# A nanobody against an Aspergillaceae PPPDE domain protein

The binder covers a patch of β-strands and neighbouring loops on a PPPDE domain-containing protein from Aspergillaceae, a surface that mixes aromatic, polar and acidic side chains. Structures and outcomes here are all computed, with no affinity measurements behind them.

Target: MPTKAYIAVYIGDPVDFTKYRHTALFFEFPSYSLLMHITGAQGFFEFQKQEDYDPRNSRKLASLIKVDDISDSFTPTSIESIVSTTPIRNGRADRDWNCHNWVGEALNRLIEAGSLEFSKREAAVDKMIDICMEARHEE

Starting nanobody: QVQLQESGGGLVQAGGSLRLSCAASGSDISNLFAGWYRQAPGKQREFVAISKNSRSIYAGSVKGRFTISRDNAKNTVYLQMNSLEPEDTAVYYCNVIEGVDRYWGQGTQVTVSA

Predicted complex (target, then binder):
């Protein structure tokens, strides 16, 4: 039974502007589901996970983008380990770095492990960017 | 679902102090990101301070003058504002992050007169 991998894109809060949109990785394992993302503020991001949370139940979900299926030869623990150890950039030189960059890098690390194809990651990230840019720009 | 209620705003002369309070209900915020933003008329909402556990960060414009703190028994976050300047005049908003959600209070007005 393969793992289903997604990018979850959430509408902005308190106002749906592009800069307030948030992204996370969502995995449906055979026996449970896992959402993984970073939260906080620029320079103070931290990793968080939520087990058995389904983005489809959120009124704030803008889109759930299918990335790919991951072979069951990759255990839930191994997938979580790869994603959760993705570096977080809280330095002063990383002022433009955010949750979208983290999602992209986490997917790159899954490719390096052999669990995802490069073309699937590229297609999903391109769609993630398009969905985020559908929000209004703050004046 | 977190609900936030700010208080402590008001009028103060330059050089004065105020303490803002943000009482949370609906969830225990002890281990969540909690912070303060502000919005002056005609400007974008800007970051002021955020804390989680024993660590805090501040916007450069308020560092050394403002202190964020918590009372976990009261599920409350504070912003101590010292050496206030007219440029600190704004509506101050409490913010809490729970999972993928951000929660905001209604805001409290701080007005600093010259």
């Amino acid at each position: 039974m393969p793992t289903k991998a997604y990018i979850a894109v959430y509408i902005g809060d308190p106002v749906d502007f592009t800069k307030y949109r948030h992204t996370a990785l969502f995995f449906e394992f055979p026996s449970y589901s896992l959402l993984m993302h970073i939260t906080g503020a620029q320079g103070f991001f931290e990793f968080q996970k939520q087990e058995d949370y389904d983005p489809r139940n959120s009124r704030k979900l803008a889109s759930l983008i299918k990335v790919d299926d991951i072979s069951d030869s990759f255990t839930p623990t191994s997938i979580e380990s790869i994603v959760s150890t993705t570096p977080i950039r809280n330095g002063r030189a990383d002022r433009d770095w955010n949750c979208h960059n983290w999602v992209g890098e986490a997917l790159n690390r899954l490719i390096e492990a052999g669990s995802l194809e490069f073309s699937k990651r590229e297609a999903a990230v391109d769609k993630m960017i398009d969905i985020c840019m559908e929000a209004r720009h703050e004046e | 679902q977190v609900q936030l209620q700010e208080s402590g705003g008001g009028l103060v002369q330059a050089g004065g102090s105020l303490r803002l309070s943000c009482a949370a209900s609906g969830s225990d915020i002890s281990n969540l990101f909690a912070g303060w933003y502000r919005q002056a008329p005609g400007k974008q909402r800007e970051f002021v301070a955020i804390s989680k556990n024993s660590r805090s960060i501040y916007a450069g414009s308020v560092k050394g003058r403002f202190t964020i703190s918590r009372d976990n028994a009261k599920n409350t976050v504070y912003l101590q504002m010292n050496s206030l300047e007219p440029e600190d005049t704004a509506v101050y908003y409490c913010n809490v992050i729970e999972g993928v959600d951000r929660y905001w209070g209604q805001g409290t007005q701080v007005t600093v007169s010259a």

Numbering is sequential along each chain, not by an antibody scheme. At the start, the binder's CDR1 and CDR2 gather around target G40, A41, F44 and E46. CDR3 reaches target Y10, H22, H37, T39 and G40, and the framework meets P14 and E138. Each round edits the template, meaning the best design so far.

## Round 1: I57→T and R102→H

Here's what these edits do to the binder: they raise its predicted affinity greatly. In CDR2, T57 rests against target F44, as the isoleucine did. In CDR3, R102 loses its hydrogen bond to the target's G40 backbone, and the shorter histidine lies against target D13, a plausible partner for its polar ring. Binder Q44 also gains a hydrogen bond to target K19, while binder I97 leaves T39. Neither edit can be credited alone, and both enter the template.

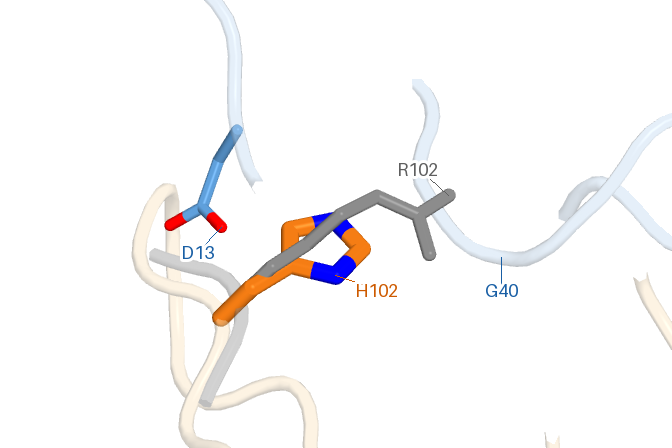
R102→H near target D13 and G40, with the old side chain gray, the new one orange and target residues blue. In every panel, a dashed line is a polar contact in that particular model; the text goes by what most predictions agree on, which may be fewer bonds.

## Round 2: R55→F and T57→K

Relative to the template, a binder with this CDR2 pair is predicted to bind far worse. Both original residues lean on target F44, and the variant has no reliable docked arrangement. A phenylalanine might seem to suit that ring, but it comes with a new charge at 57, and the effects cannot be separated. The template stands.

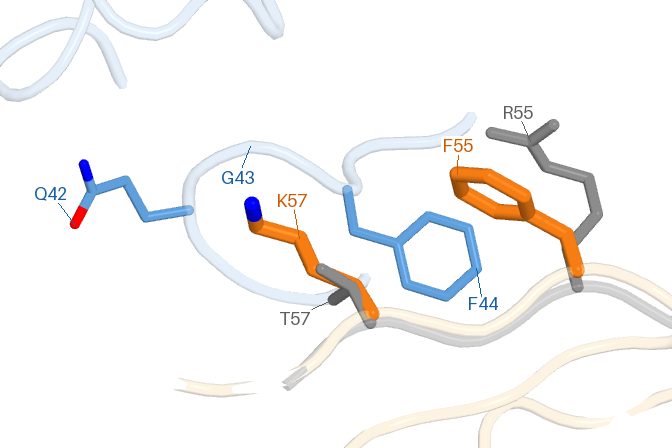
R55→F and T57→K beside target Q42, G43 and F44.

## Round 3: N53→D

Assuming the binder acquires N53→D in CDR2, the complex is predicted to be more stable. N53 has no lasting contact with the target, and the aspartate sits near target E46, where like charges should repel. The contacts do not explain the gain. D53 is carried forward.

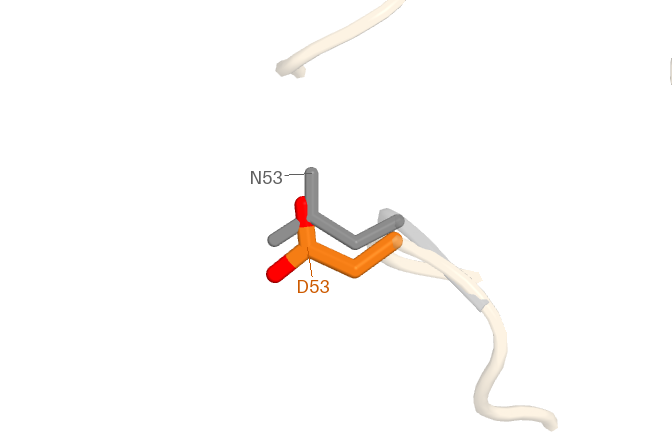
N53→D, with no target residue close enough to be drawn.

## Round 4: K52→N and S56→V

These CDR2 edits sharply lower predicted affinity. K52 lies along target F44 and E46 and forms a salt bridge with the glutamate, whereas S56 only grazes F44. The variant cannot be placed with confidence. Asparagine has neither lysine's reach nor its charge, a likely cost, though the valine may contribute. Both edits are dropped.

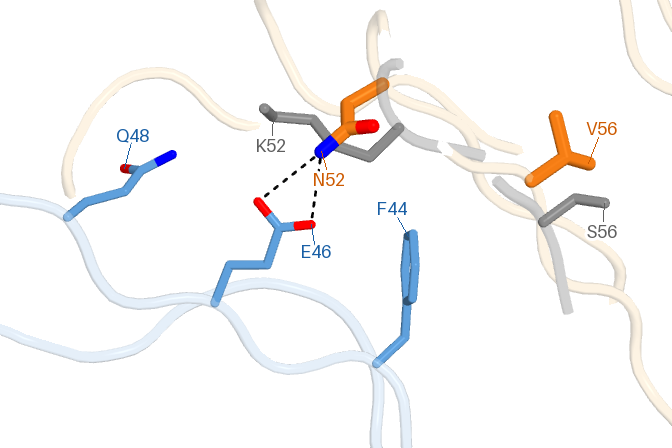
K52→N and S56→V near target F44, E46 and Q48.

## Round 5: R55→Y and D101→N

Compared with the template, this variant is expected to bind far worse. In the template, R55 covers target F44 and salt-bridges to E46, while D101 in CDR3 brushes target K60. The variant docks differently, with Y55 against target I111 and binder N101 just reaching the target's own N101. Each edit removes a charge that complements the original site, which may explain the move. Neither is kept.

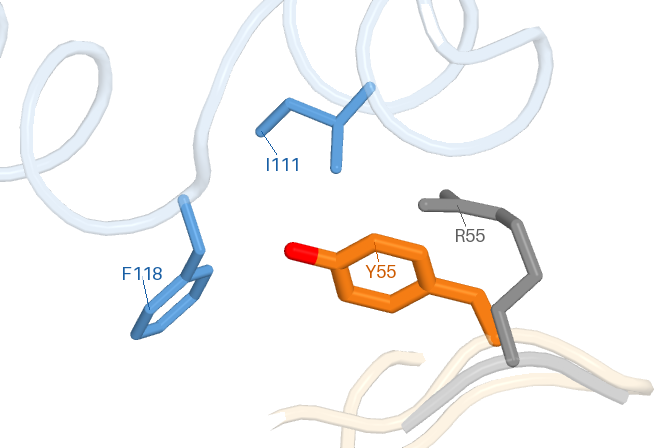
R55→Y with target I111 and F118, the old binder laid onto the new pose.

## Round 6: F33→V and R55→Y

With these edits, the modelled complex becomes much less stable. F33 in CDR1 spans target T39, G40, F44 and E46, a breadth that valine is probably too small to cover. Tyrosine at 55 also cannot supply the salt bridge to E46. No dependable pose emerges, either loss could be responsible, and the template is unchanged.

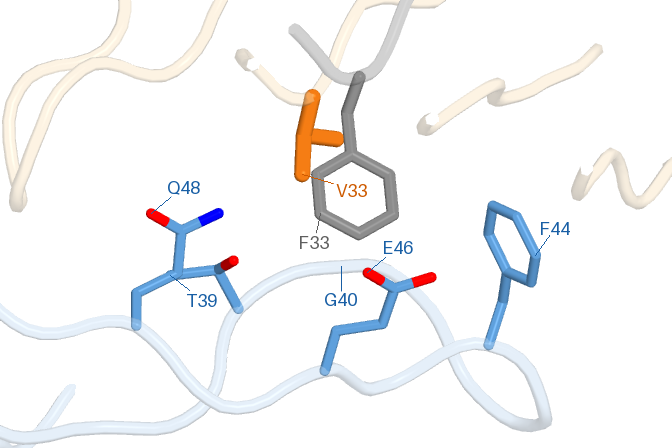
F33→V among target T39, G40, F44, E46 and Q48.

## Round 7: I50→N and S56→L

Here's what this CDR2 pair does: it lowers predicted affinity greatly. I50 fits against target G40, A41 and F44, a largely nonpolar spot that would offer an amide little compensation for lost water. Leucine adds bulk where S56 only skims F44. The model finds no convincing placement, so these explanations remain inferences. Both edits are discarded.

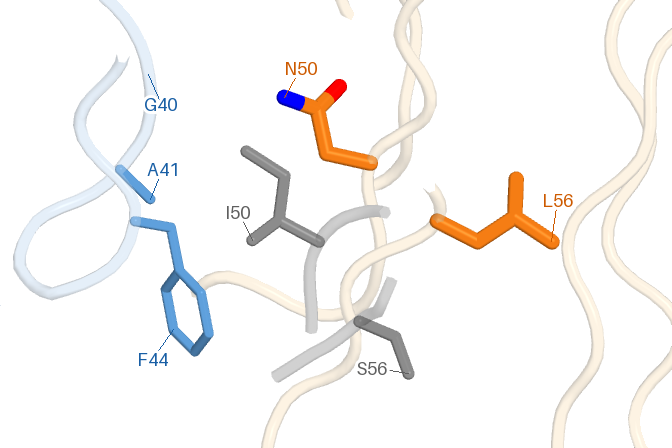
I50→N and S56→L near target G40, A41 and F44.

## Round 8: F33→V and V100→T

Relative to the template, this variant is predicted to bind far worse. V100 in CDR3 nestles against the rings of target Y10, H22 and H37. Threonine keeps its shape but swaps a methyl for a hydroxyl, and F33 again loses its broad ring. The docking is uncertain, and since F33→V also appears in round 6, little can be concluded about threonine. The template stays.

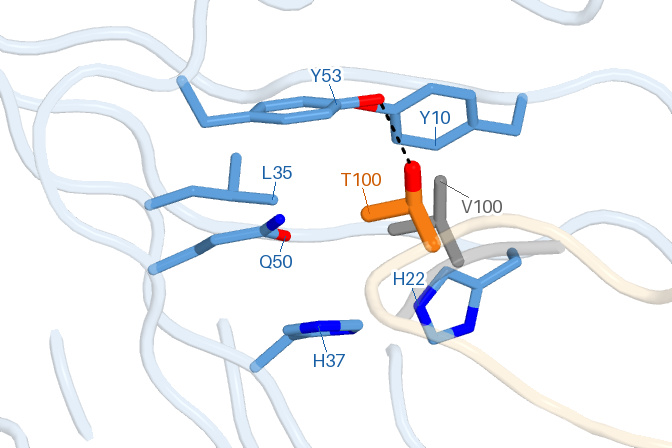
V100→T among target Y10, H22, L35, H37, Q50 and Y53.

## Round 9: R55→P and S56→W

Assuming the binder acquires both CDR2 edits, the complex is predicted to be much less stable. P55 still touches target F44 but loses the arginine's salt bridge to E46, and the large W56 makes only the glancing F44 contact that serine made. Binder D53 is no longer near E46, suggesting that the loop shifts, perhaps because proline restricts its backbone. The pair is not adopted.

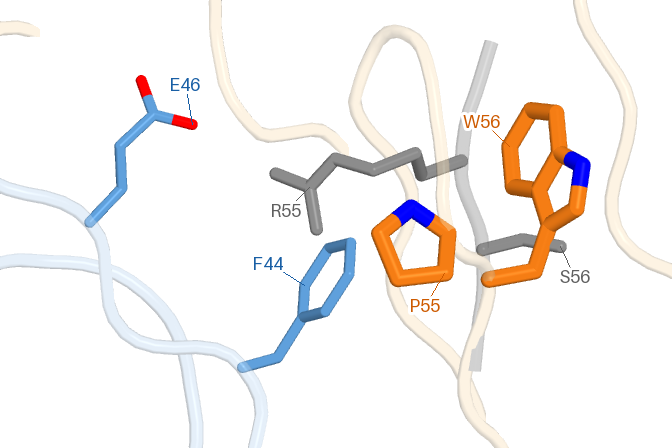
R55→P and S56→W beside target F44 and E46.

## Round 10: F33→H and S56→L

These edits cause a large fall in predicted affinity. Histidine keeps a ring at 33, but a smaller, more polar one that may fit target T39, G40, F44 and E46 less well. L56 again replaces a serine at the edge of F44. With no trustworthy pose, the cause cannot be assigned to either edit, and neither is kept.

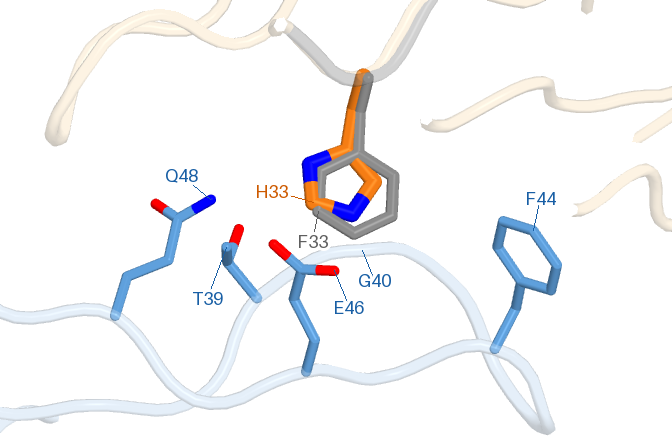
F33→H with target T39, G40, F44, E46 and Q48, the variant laid onto the earlier design's pose.

## Round 11: I97→L and V100→P

Against the template, a binder with this CDR3 pair is expected to bind worse. L97 meets target G40 just as isoleucine does. P100 keeps target Y10 and H37, gives up H22 and reaches L35 and Y53. In the framework, W104 gains contact with target D13, but Q44 loses its hydrogen bond to K19 and F47 leaves A41. The new contacts may come at the price of tilting the binder. The template is retained.

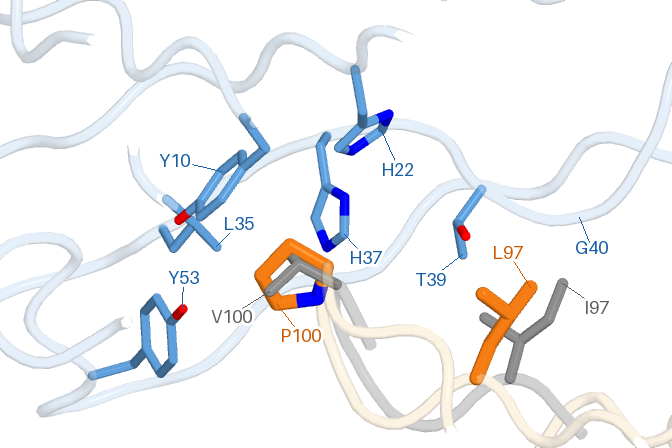
I97→L and V100→P near target Y10, H22, L35, H37, T39, G40 and Y53.

## Round 12: D101→A and H102→Y

With these CDR3 edits, the complex is expected to be much less stable. A101 loses the aspartate's light contact with target K60, along with any charge attraction. H102 sits snugly against target D13, whereas the larger tyrosine only brushes D13 and G40, suggesting a poorer fit. Both are set aside.

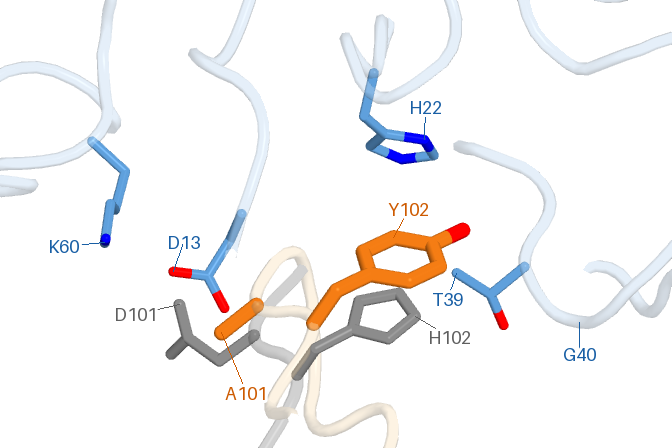
D101→A and H102→Y near target D13, H22, T39, G40 and K60.

## Round 13: H102→M

Here's what H102→M does to this binder: it lowers predicted affinity. Methionine still lies against target D13, so the contact alone does not explain the drop. Histidine's polar ring may suit the carboxylate better than a flexible, nonpolar chain does. H102 stays.

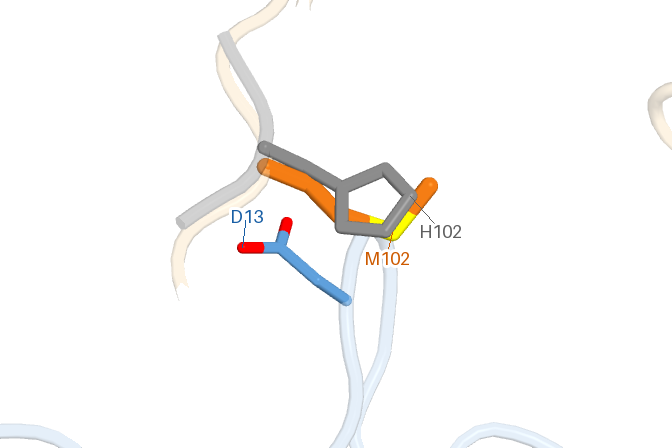
H102→M beside target D13.

## Round 14: S54→G and T57→L

Relative to the template, a binder with this CDR2 pair is predicted to bind better. Position 54 has no persistent target contact as either serine or glycine. L57 keeps the threonine's contact with target F44 and extends to G43. A longer nonpolar chain plausibly covers this loop better, but glycine may also ease the binder's turn, so the credit cannot be divided. Both enter the template.

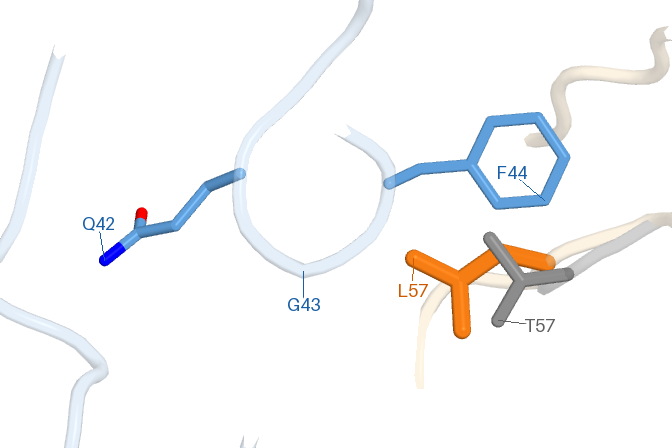
T57→L beside target Q42, G43 and F44.

## Round 15: R55→I and H102→Y

Assuming the binder acquires these edits, the modelled complex is far less stable. I55 keeps target F44 but cannot form the salt bridge to E46. Y102 trades histidine's close fit at target D13 for faint contacts with D13, H22, T39, G40 and K60. Binder W104 loses its hydrogen bond to D13. Binder Q44 gains one to the target's E139 backbone and I97 regains T39, apparently without making up the losses. The template stands.

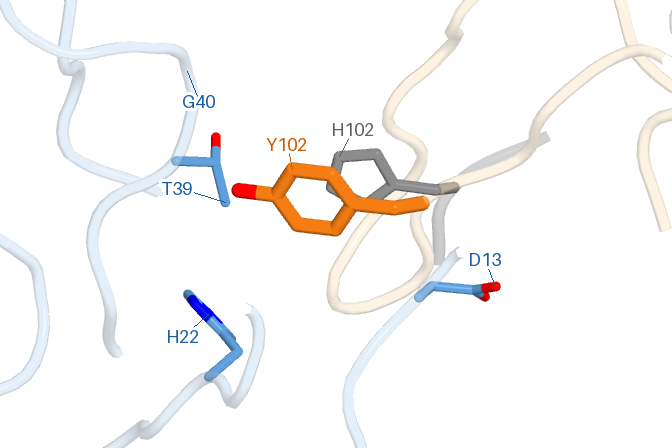
H102→Y near target D13, H22, T39 and G40.

## The resulting design

The best design comes from round 14 and differs from the start by N53→D, S54→G, I57→L and R102→H. It is predicted to bind far better than the starting nanobody, with a confidently modelled interface.

Final nanobody: QVQLQESGGGLVQAGGSLRLSCAASGSDISNLFAGWYRQAPGKQREFVAISKDGRSLYAGSVKGRFTISRDNAKNTVYLQMNSLEPEDTAVYYCNVIEGVDHYWGQGTQVTVSA

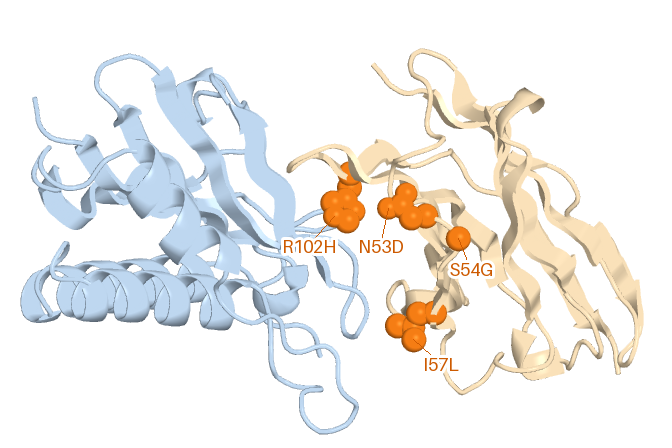
The final complex, with the target pale blue, the binder pale orange and side chains that differ from the start as orange spheres.

## What this target wants

The predictions favor nonpolar cover over the target's G40–F44 loop: a broad aromatic at binder 33 and aliphatic side chains at 50, 57 and 97. Beside it, target E46 is best served by the long, positive K52 and R55. Every variant lacking either fares far worse in prediction, even when position 55 still touches F44. Binder D53 is also favored, for reasons the contacts leave open.

In CDR3, the predictions favor keeping the compact V100 against target Y10, H22 and H37, and histidine at 102 against D13, where it beats methionine directly. The framework supports these contacts, with binder Q44 hydrogen bonding to target K19, W104 to D13, and R45 and F47 resting on P14 and A41.

The changes to avoid are smaller or more polar residues at 33 and 50, loss of charge at 52, 55 or 101, added bulk at 56, proline at 100 and tyrosine at 102. All of these occur only in paired edits, so each is a warning from the predictions whose individual cost remains unknown.